Fitting a nanobody to a helical face of ribosomal protein bS16

A surface that mixes hydrocarbon with charge sets a binder two tasks: to cover the greasy side chains, and to leave the neighbouring polar groups with either a partner or access to water. That was the problem on this largely helical face of bS16, a protein of the bacterial small ribosomal subunit. All structures and outcomes here were computed, so every gain, loss or tie was a computational prediction, not a measurement.

The target sequence was: MSVRIRLTKVGKKHQVSFRIVAQDAKSKRDGKFLENLGFYNPHAKPELKIKDDRMNFWILRGAKPTEAVTKLLSELNDKRRTTNAKPEEKSSIRP

The starting nanobody was: DVQLQASGGGSVQAGGSLRLSCVASQNISENWQLGWYRQVPGSQRERVALIGALILSFAGSVEGRFTISRDNAKNSIYLQMNNLKPEDSAVYYCRAESRGVYWGQGTQVTVSS

The two are predicted to dock like this:
């Protein structure tokens, strides 16, 4: 069984949001899925929630994220790096 | 079978920094989940930081102070610990997960006030 990590649509046409799911590669995008791994709301206040341990569990077992999911995870990682790697801030002071 | 060797622990004053290293005995695939855990006597081992293929994660208690990185050329992962506090004192373990779970031997970090 080949597993993908995909976005599936939820909600109405004017308020589309997404589940992030582990899914058999043979399943249709919005069909049955194996596990819900998170949520993405792209609208006015974008919100991304990831079940980190479950996402890593599937990736470890060979699940392949789509390009869209990979981009979202990359953006999340960038935010997490910025929060945790606070550089010495002297941007207002120049030598 | 993967062996992990952790190092870099030591004693430091509060506010100081340490960098922990963990070297794997073989190449680590990008898909592997790598991380650092810590334990004080009498408590459960606590996750400190994870670095997977696509996910970074940190414990709330170390947010803004610790960073994790990987050097694939050296089969190593690192934990940079800044602004250390006495409550960060613990034995730190590196962990790798692939088809199995592998733990390094601990390295002691002691932060004095």
């Amino acid at each position: 069984m080949s597993v993908r990590i995909r976005l599936t649509k939820v909600g109405k046409k004017h308020q589309v949001s997404f589940r992030i799911v582990a899914q058999d590669a043979k399943s249709k995008r919005d069909g049955k899925f194996l596990e819900n791994l998170g949520f993405y709301n792209p609208h006015a206040k974008p919100e991304l929630k990831i079940k980190d341990d479950r996402m890593n569990f599937w990736i470890l077992r060979g699940a392949k994220p789509t390009e869209a999911v990979t981009k979202l995870l990359s953006e999340l990682n960038d935010k997490r790096r910025t929060t945790n790697a606070k550089p010495e801030e002297k941007s207002s002071i120049r030598p | 079978d993967v062996q992990l060797q952790a190092s870099g622990g030591g004693s430091v004053q509060a506010g100081g920094s340490l960098r922990l290293s963990c070297v794997a005995s073989q190449n680590i695939s990008e898909n592997w989940q790598l991380g650092w855990y810590r334990q004080v006597p009498g408590s459960q081992r606590e996750r400190v930081a994870l670095i997977g293929a696509l996910i970074l994660s940190f414990a709330g208690s170390v947010e803004g102070r610790f960073t994790i990185s990987r050097d694939n050329a050296k089969n190593s992962i690192y934990l940079q610990m800044n602004n250390l506090k006495p409550e960060d004192s613990a034995v730190y373990y590196c962990r790798a997960e692939s088809r199995g779970v592998y733990w390094g031997q601990g390295t002691q970090v002691t932060v004095s006030s």

Numbering runs sequentially along each chain, without an antibody scheme, and all mutations are in the nanobody. The starting design, which could not be placed reliably on the target, served as the initial running best.

Candidate 1, Leu54Tyr/Leu56Pro/Phe58Trp, ranked worse than the start. It put larger aromatics and a backbone-restricting proline into CDR2, but neither design had a dependable pose, so no contact could account for the difference.

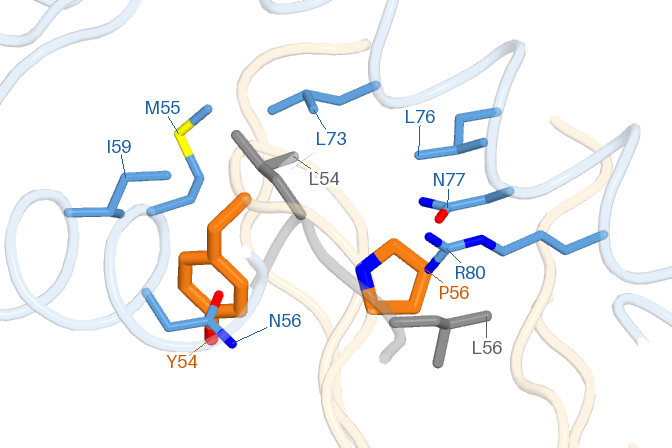
Leu54Tyr and Leu56Pro near target Ile59, Asn77 and Arg80, with old side chains in gray, new ones in orange and target residues in blue. The close-ups each come from a single predicted structure, whose polar contacts are dashed; the text counts only contacts that most of the models share.

Candidate 2, Asn31Trp/Gly52Asp, was also predicted to bind worse. Adding bulk to CDR1 and a charge in place of a flexible CDR2 glycine left the placement uncertain and the loss unexplained.

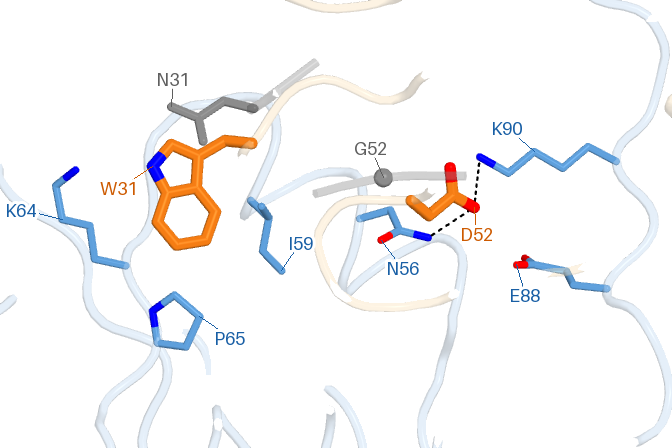
Gly52Asp and Asn31Trp with target Asn56, Ile59, Lys64 and Pro65.

Candidate 3, Asn31Gly/Ser98Ala, was predicted to be neutral. It trimmed polar groups from CDR1 and CDR3 without settling the pose, and the starting design stayed.

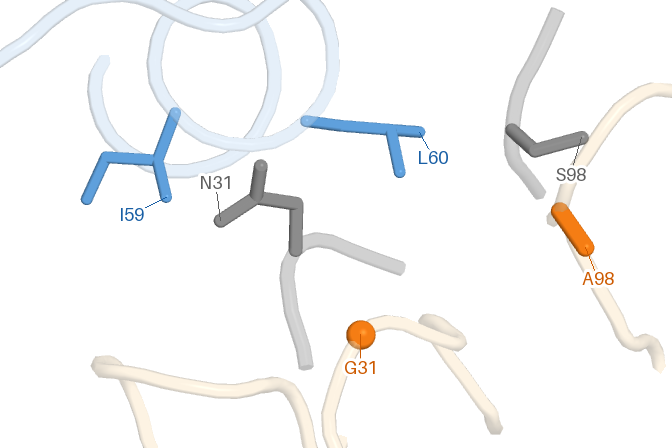
Asn31Gly and Ser98Ala with target Ile59 and Leu60.

Candidate 4, Ala53Pro/Leu54Tyr, came out ahead in the prediction and became the running best. A defined complex emerged, with the nanobody's Tyr54 lying against target Ile59 and Pro65, a natural setting for an aromatic ring, and its backbone hydrogen-bonding to target Asn77. Pro53 made no consistent contact, though it may have stiffened CDR2. The same tyrosine had been in candidate 1, so its value probably depended on its neighbours.

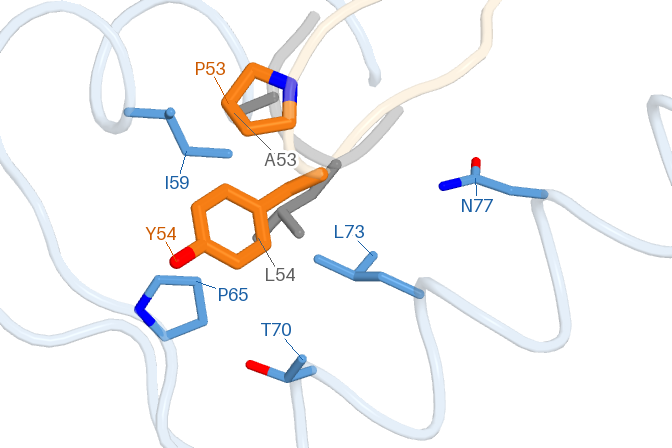
Leu54Tyr and Ala53Pro with target Ile59, Pro65, Thr70 and Asn77.

Candidate 5, Gln33Asn/Phe58Thr, ranked worse than the running best. In CDR1, Gln33 had hydrogen-bonded to target Asn56 and touched Leu60, while Phe58 had rested on target Asn84. With the amide shortened and the ring gone, the pose became unreliable, and either change could have been responsible.

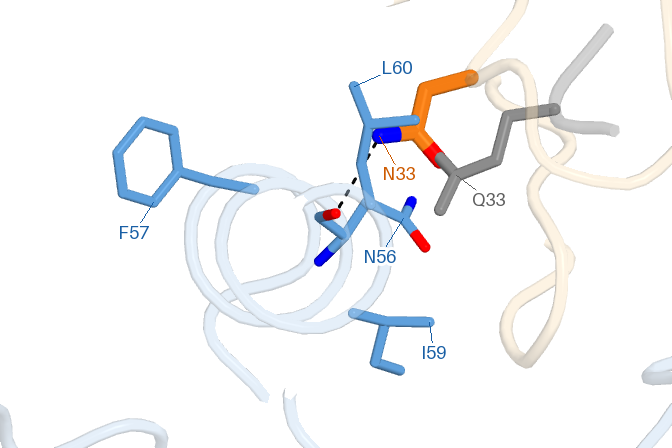
Gln33Asn with target Asn56, Ile59 and Leu60.

For candidate 6, Leu50Met/Tyr54Lys/Ser57Tyr, predicted affinity was lower. Leu50 had only grazed target Asn56, but Tyr54 had covered a nonpolar patch and Ser57 had hydrogen-bonded to target Asp52. A charge at the former and a bulky ring at the latter were both plausible reasons why the model no longer found a clear pose.

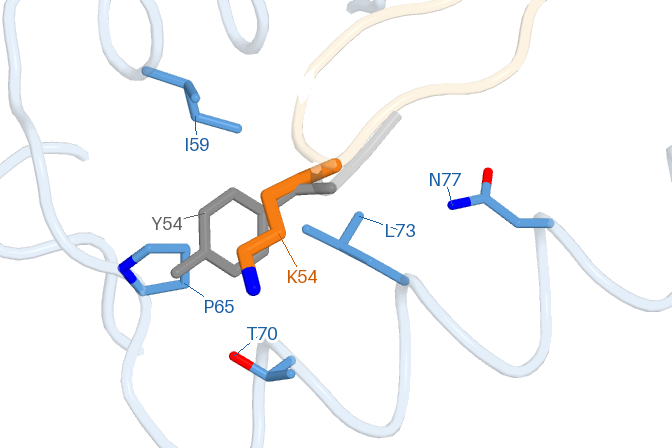
Tyr54Lys with target Ile59, Pro65 and Leu73.

Candidate 7, Gln33Pro/Tyr54Ile, came out behind in the prediction, again without a trustworthy placement. Proline could not reproduce the glutamine's hydrogen bond to target Asn56. Isoleucine kept position 54 hydrophobic, but may have lacked the reach to span target Ile59 and Pro65.

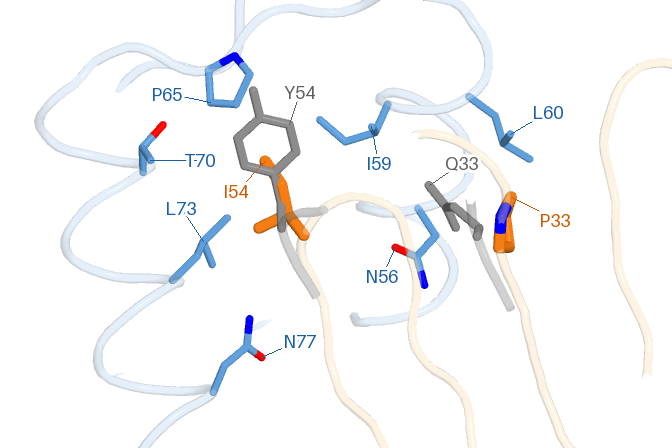
Tyr54Ile and Gln33Pro with target Asn56, Ile59, Leu60 and Pro65.

Candidate 8, Gln33Trp/Leu50Ser/Ile55Lys, was predicted to bind far worse. The nanobody's Ile55 had leaned on target Met55, an uninviting partner for a charged amine, and tryptophan may have crowded target Asn56 and Leu60. With the pose lost and Leu50 also changed, the blame could not be divided.

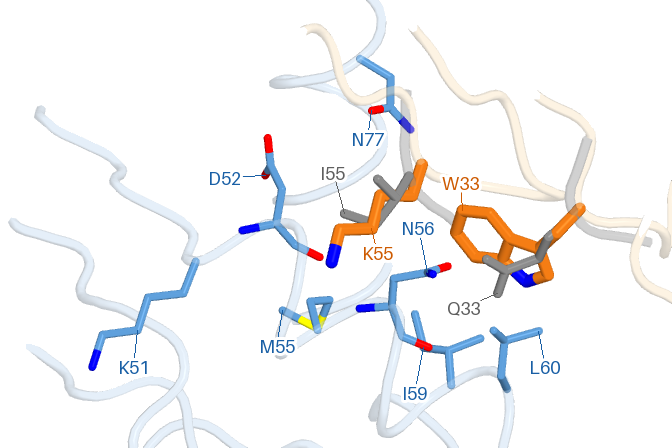
Ile55Lys and Gln33Trp, with the variant laid onto the earlier design's pose, beside target Met55, Asn56 and Leu60.

Candidate 9, Leu50Ile/Leu56Trp, was predicted to be deleterious. Leu56 had nestled against target Asn77, Arg80 and Arg81, with backbone hydrogen bonds to the first two. The variant had no secure pose, perhaps because an indole fitted that space poorly, although the change at peripheral position 50 could not be excluded.

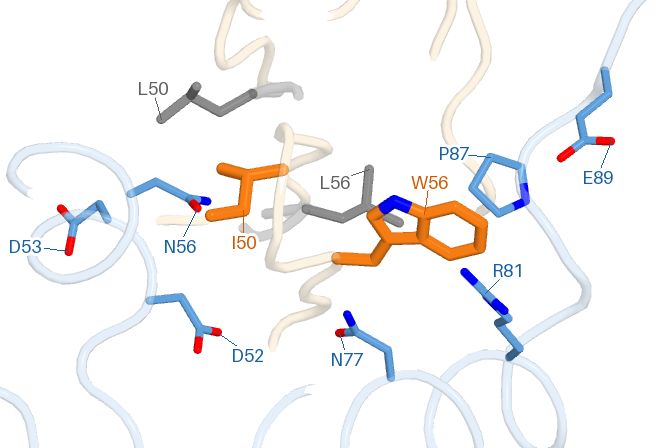
Leu56Trp and Leu50Ile with target Asp52, Asn56, Asn77 and Arg81.

Candidate 10, Leu56Asp/Glu97Asp, ranked worse. An acid beside target Arg80 and Arg81 might look attractive, but arginine also offers a hydrocarbon stem, which leucine had probably exploited. In CDR3, Glu97 had touched target Leu60 and was now shorter. No credible pose remained in which to check either idea.

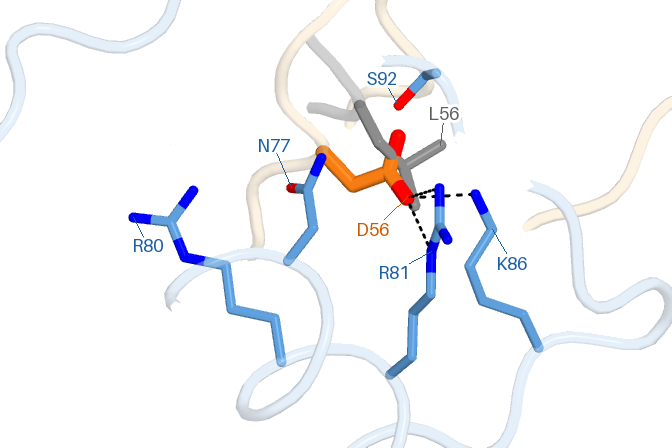
Leu56Asp with target Asn77, Arg80 and Arg81.

Candidate 11, Ile55Leu/Ser98Arg, was predicted to bind far better and became the running best. Where Ile55 had touched only target Met55, Leu55 also reached Asp52, and the nanobody's Pro53 now met target Ile59. Arg98 just brushed target Leu60, whereas serine had made no lasting contact. Moving the branch point outward at position 55 may have improved the fit, but these modest changes did not fully explain so large a gain, and the arginine may have shared in it.

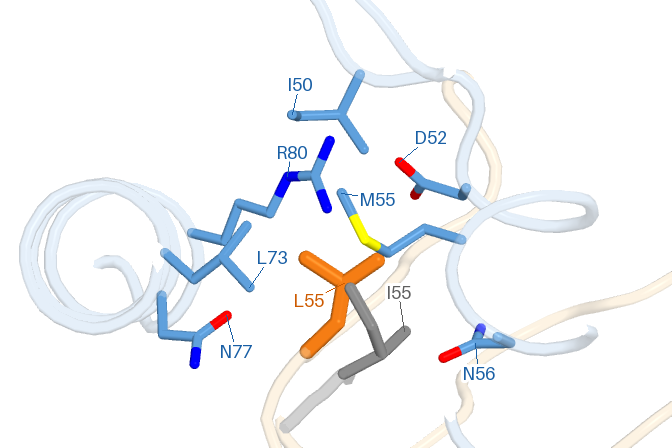
Ile55Leu with target Asp52, Met55 and Leu73.

Candidate 12, Leu55Tyr/Phe58Trp, fell far behind in the prediction. Leu55 had fitted against target Asp52 and Met55, and Phe58 by then lay on target Arg80. Enlarging both left no convincing pose, suggesting too much bulk at one or both positions.

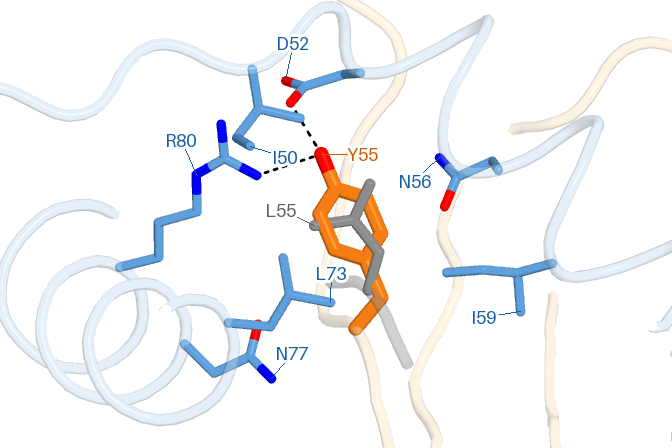
Leu55Tyr with target Ile50, Asp52, Leu73 and Asn77.

Candidate 13, Ser29Asp/Glu30Asp, ranked about level with the running best and was not kept. Neither CDR1 position engaged the target consistently before or after, which fitted the indifference to added charge.

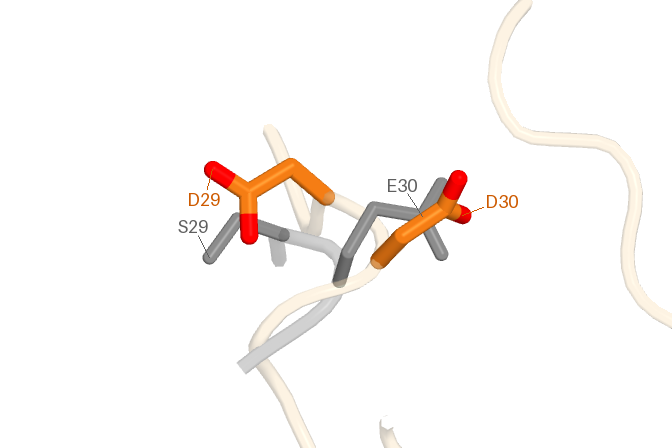
Ser29Asp and Glu30Asp, with no target residue close enough to be drawn.

With candidate 14, Gln33Ala/Leu34Val/Phe58Tyr, predicted affinity was higher, and it became the running best. Ala33 kept the contact with target Leu60 but gave up Asn56, to which Gln33 had by then stopped hydrogen-bonding. Position 34 remained out of contact, and the ring at 58 moved from target Arg80 to Asn84. Pro53 now also touched target Leu60, while in the framework Glu63 met target Thr83 and Thr67 hydrogen-bonded to the backbone of Asn84. The gain may have come from this broader seating, with no single mutation isolated as its cause.

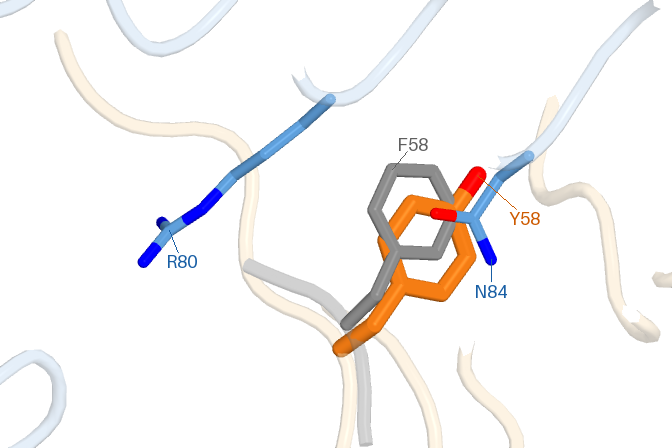
Phe58Tyr with target Arg80 and Asn84.

Candidate 15, Leu55Phe/Leu56Gly, ranked far worse. Phe55 kept target Asp52 and Met55 and added Ile50, Asn56, Leu73 and Asn77. Gly56 retained its backbone hydrogen bonds but lost leucine's packing against target Asn77, Arg80 and Arg81. The pose shifted, bringing Tyr54 onto target Leu73 while breaking its bond to Asn77 and that of Thr67 to Asn84. The wider reach of phenylalanine apparently did not repay those losses.

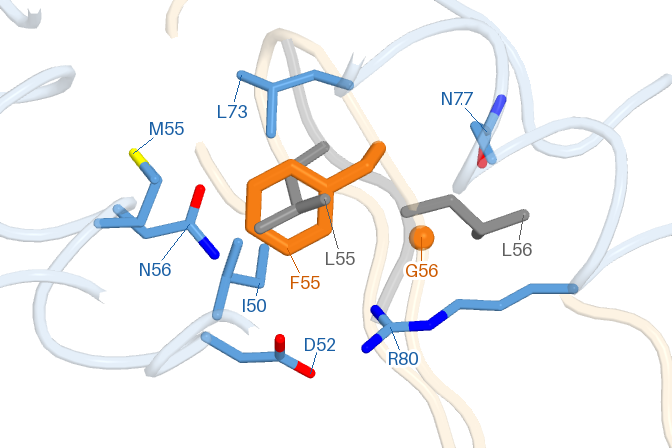
Leu55Phe and Leu56Gly with target Ile50, Met55, Leu73, Asn77 and Arg80.

Candidate 16, Tyr58His/Glu97Asp, was predicted to be strongly deleterious. His58 still lay against target Asn84 and even added a hydrogen bond to it, and Asp97 still touched target Leu60. The contacts did not explain the drop.

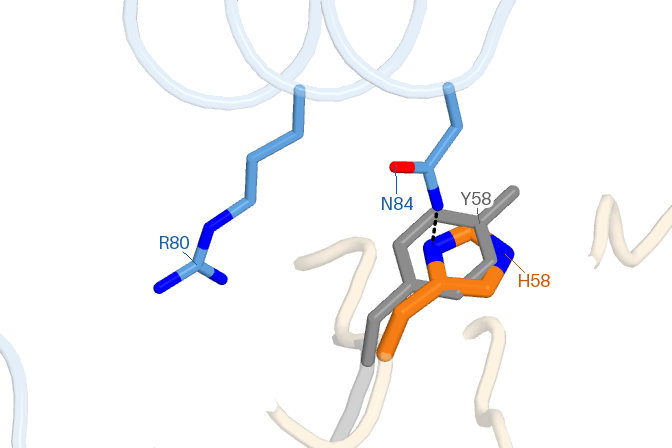
Tyr58His with target Arg80 and Asn84.

The best design overall was candidate 14, which carried Gln33Ala/Leu34Val/Ala53Pro/Leu54Tyr/Ile55Leu/Phe58Tyr/Ser98Arg. It ranked far better than the start and had a confidently modelled interface.

Its sequence was: DVQLQASGGGSVQAGGSLRLSCVASQNISENWAVGWYRQVPGSQRERVALIGPYLLSYAGSVEGRFTISRDNAKNSIYLQMNNLKPEDSAVYYCRAERRGVYWGQGTQVTVSS

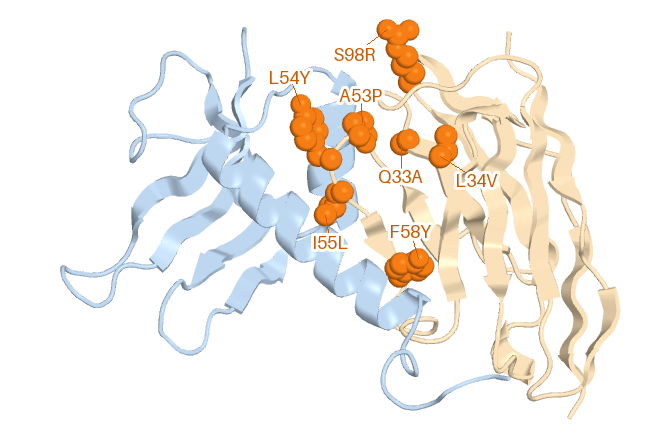
The whole final complex, with the target in pale blue, the nanobody in pale orange and side chains that differ from the start as orange spheres.

On this target the predictions favored an interface carried by CDR2. They favored proline at 53 against target Ile59 and Leu60, tyrosine at 54 across Ile59, Pro65 and Thr70, leucine at 55 against Asp52 and Met55, and leucine at 56 beside Arg80 and Arg81. The backbone at 54 and 56 supplied hydrogen bonds to target Asn77, and at 56 to Arg80 too. A small hydroxyl side chain at 57 suited target Asp52, and tyrosine at 58 suited Asn84. Around that core, the nanobody's Ala33 and Glu97 flanked target Leu60, framework Arg47 formed a salt bridge with target Asp53, and Glu63 and Thr67 reached target Thr83 and Asn84.

The predictions disfavored designs with charge at 54, 55 or 56, aromatics at 55, any tested replacement of Leu56, tryptophan or a smaller side chain at 58, or aspartate at 97. Because mutations always came in groups, these were warnings about combinations more than verdicts on single residues. The modelled site seemed to reward well-sized nonpolar side chains on a hydrogen-bonded loop more than it rewarded extra contacts.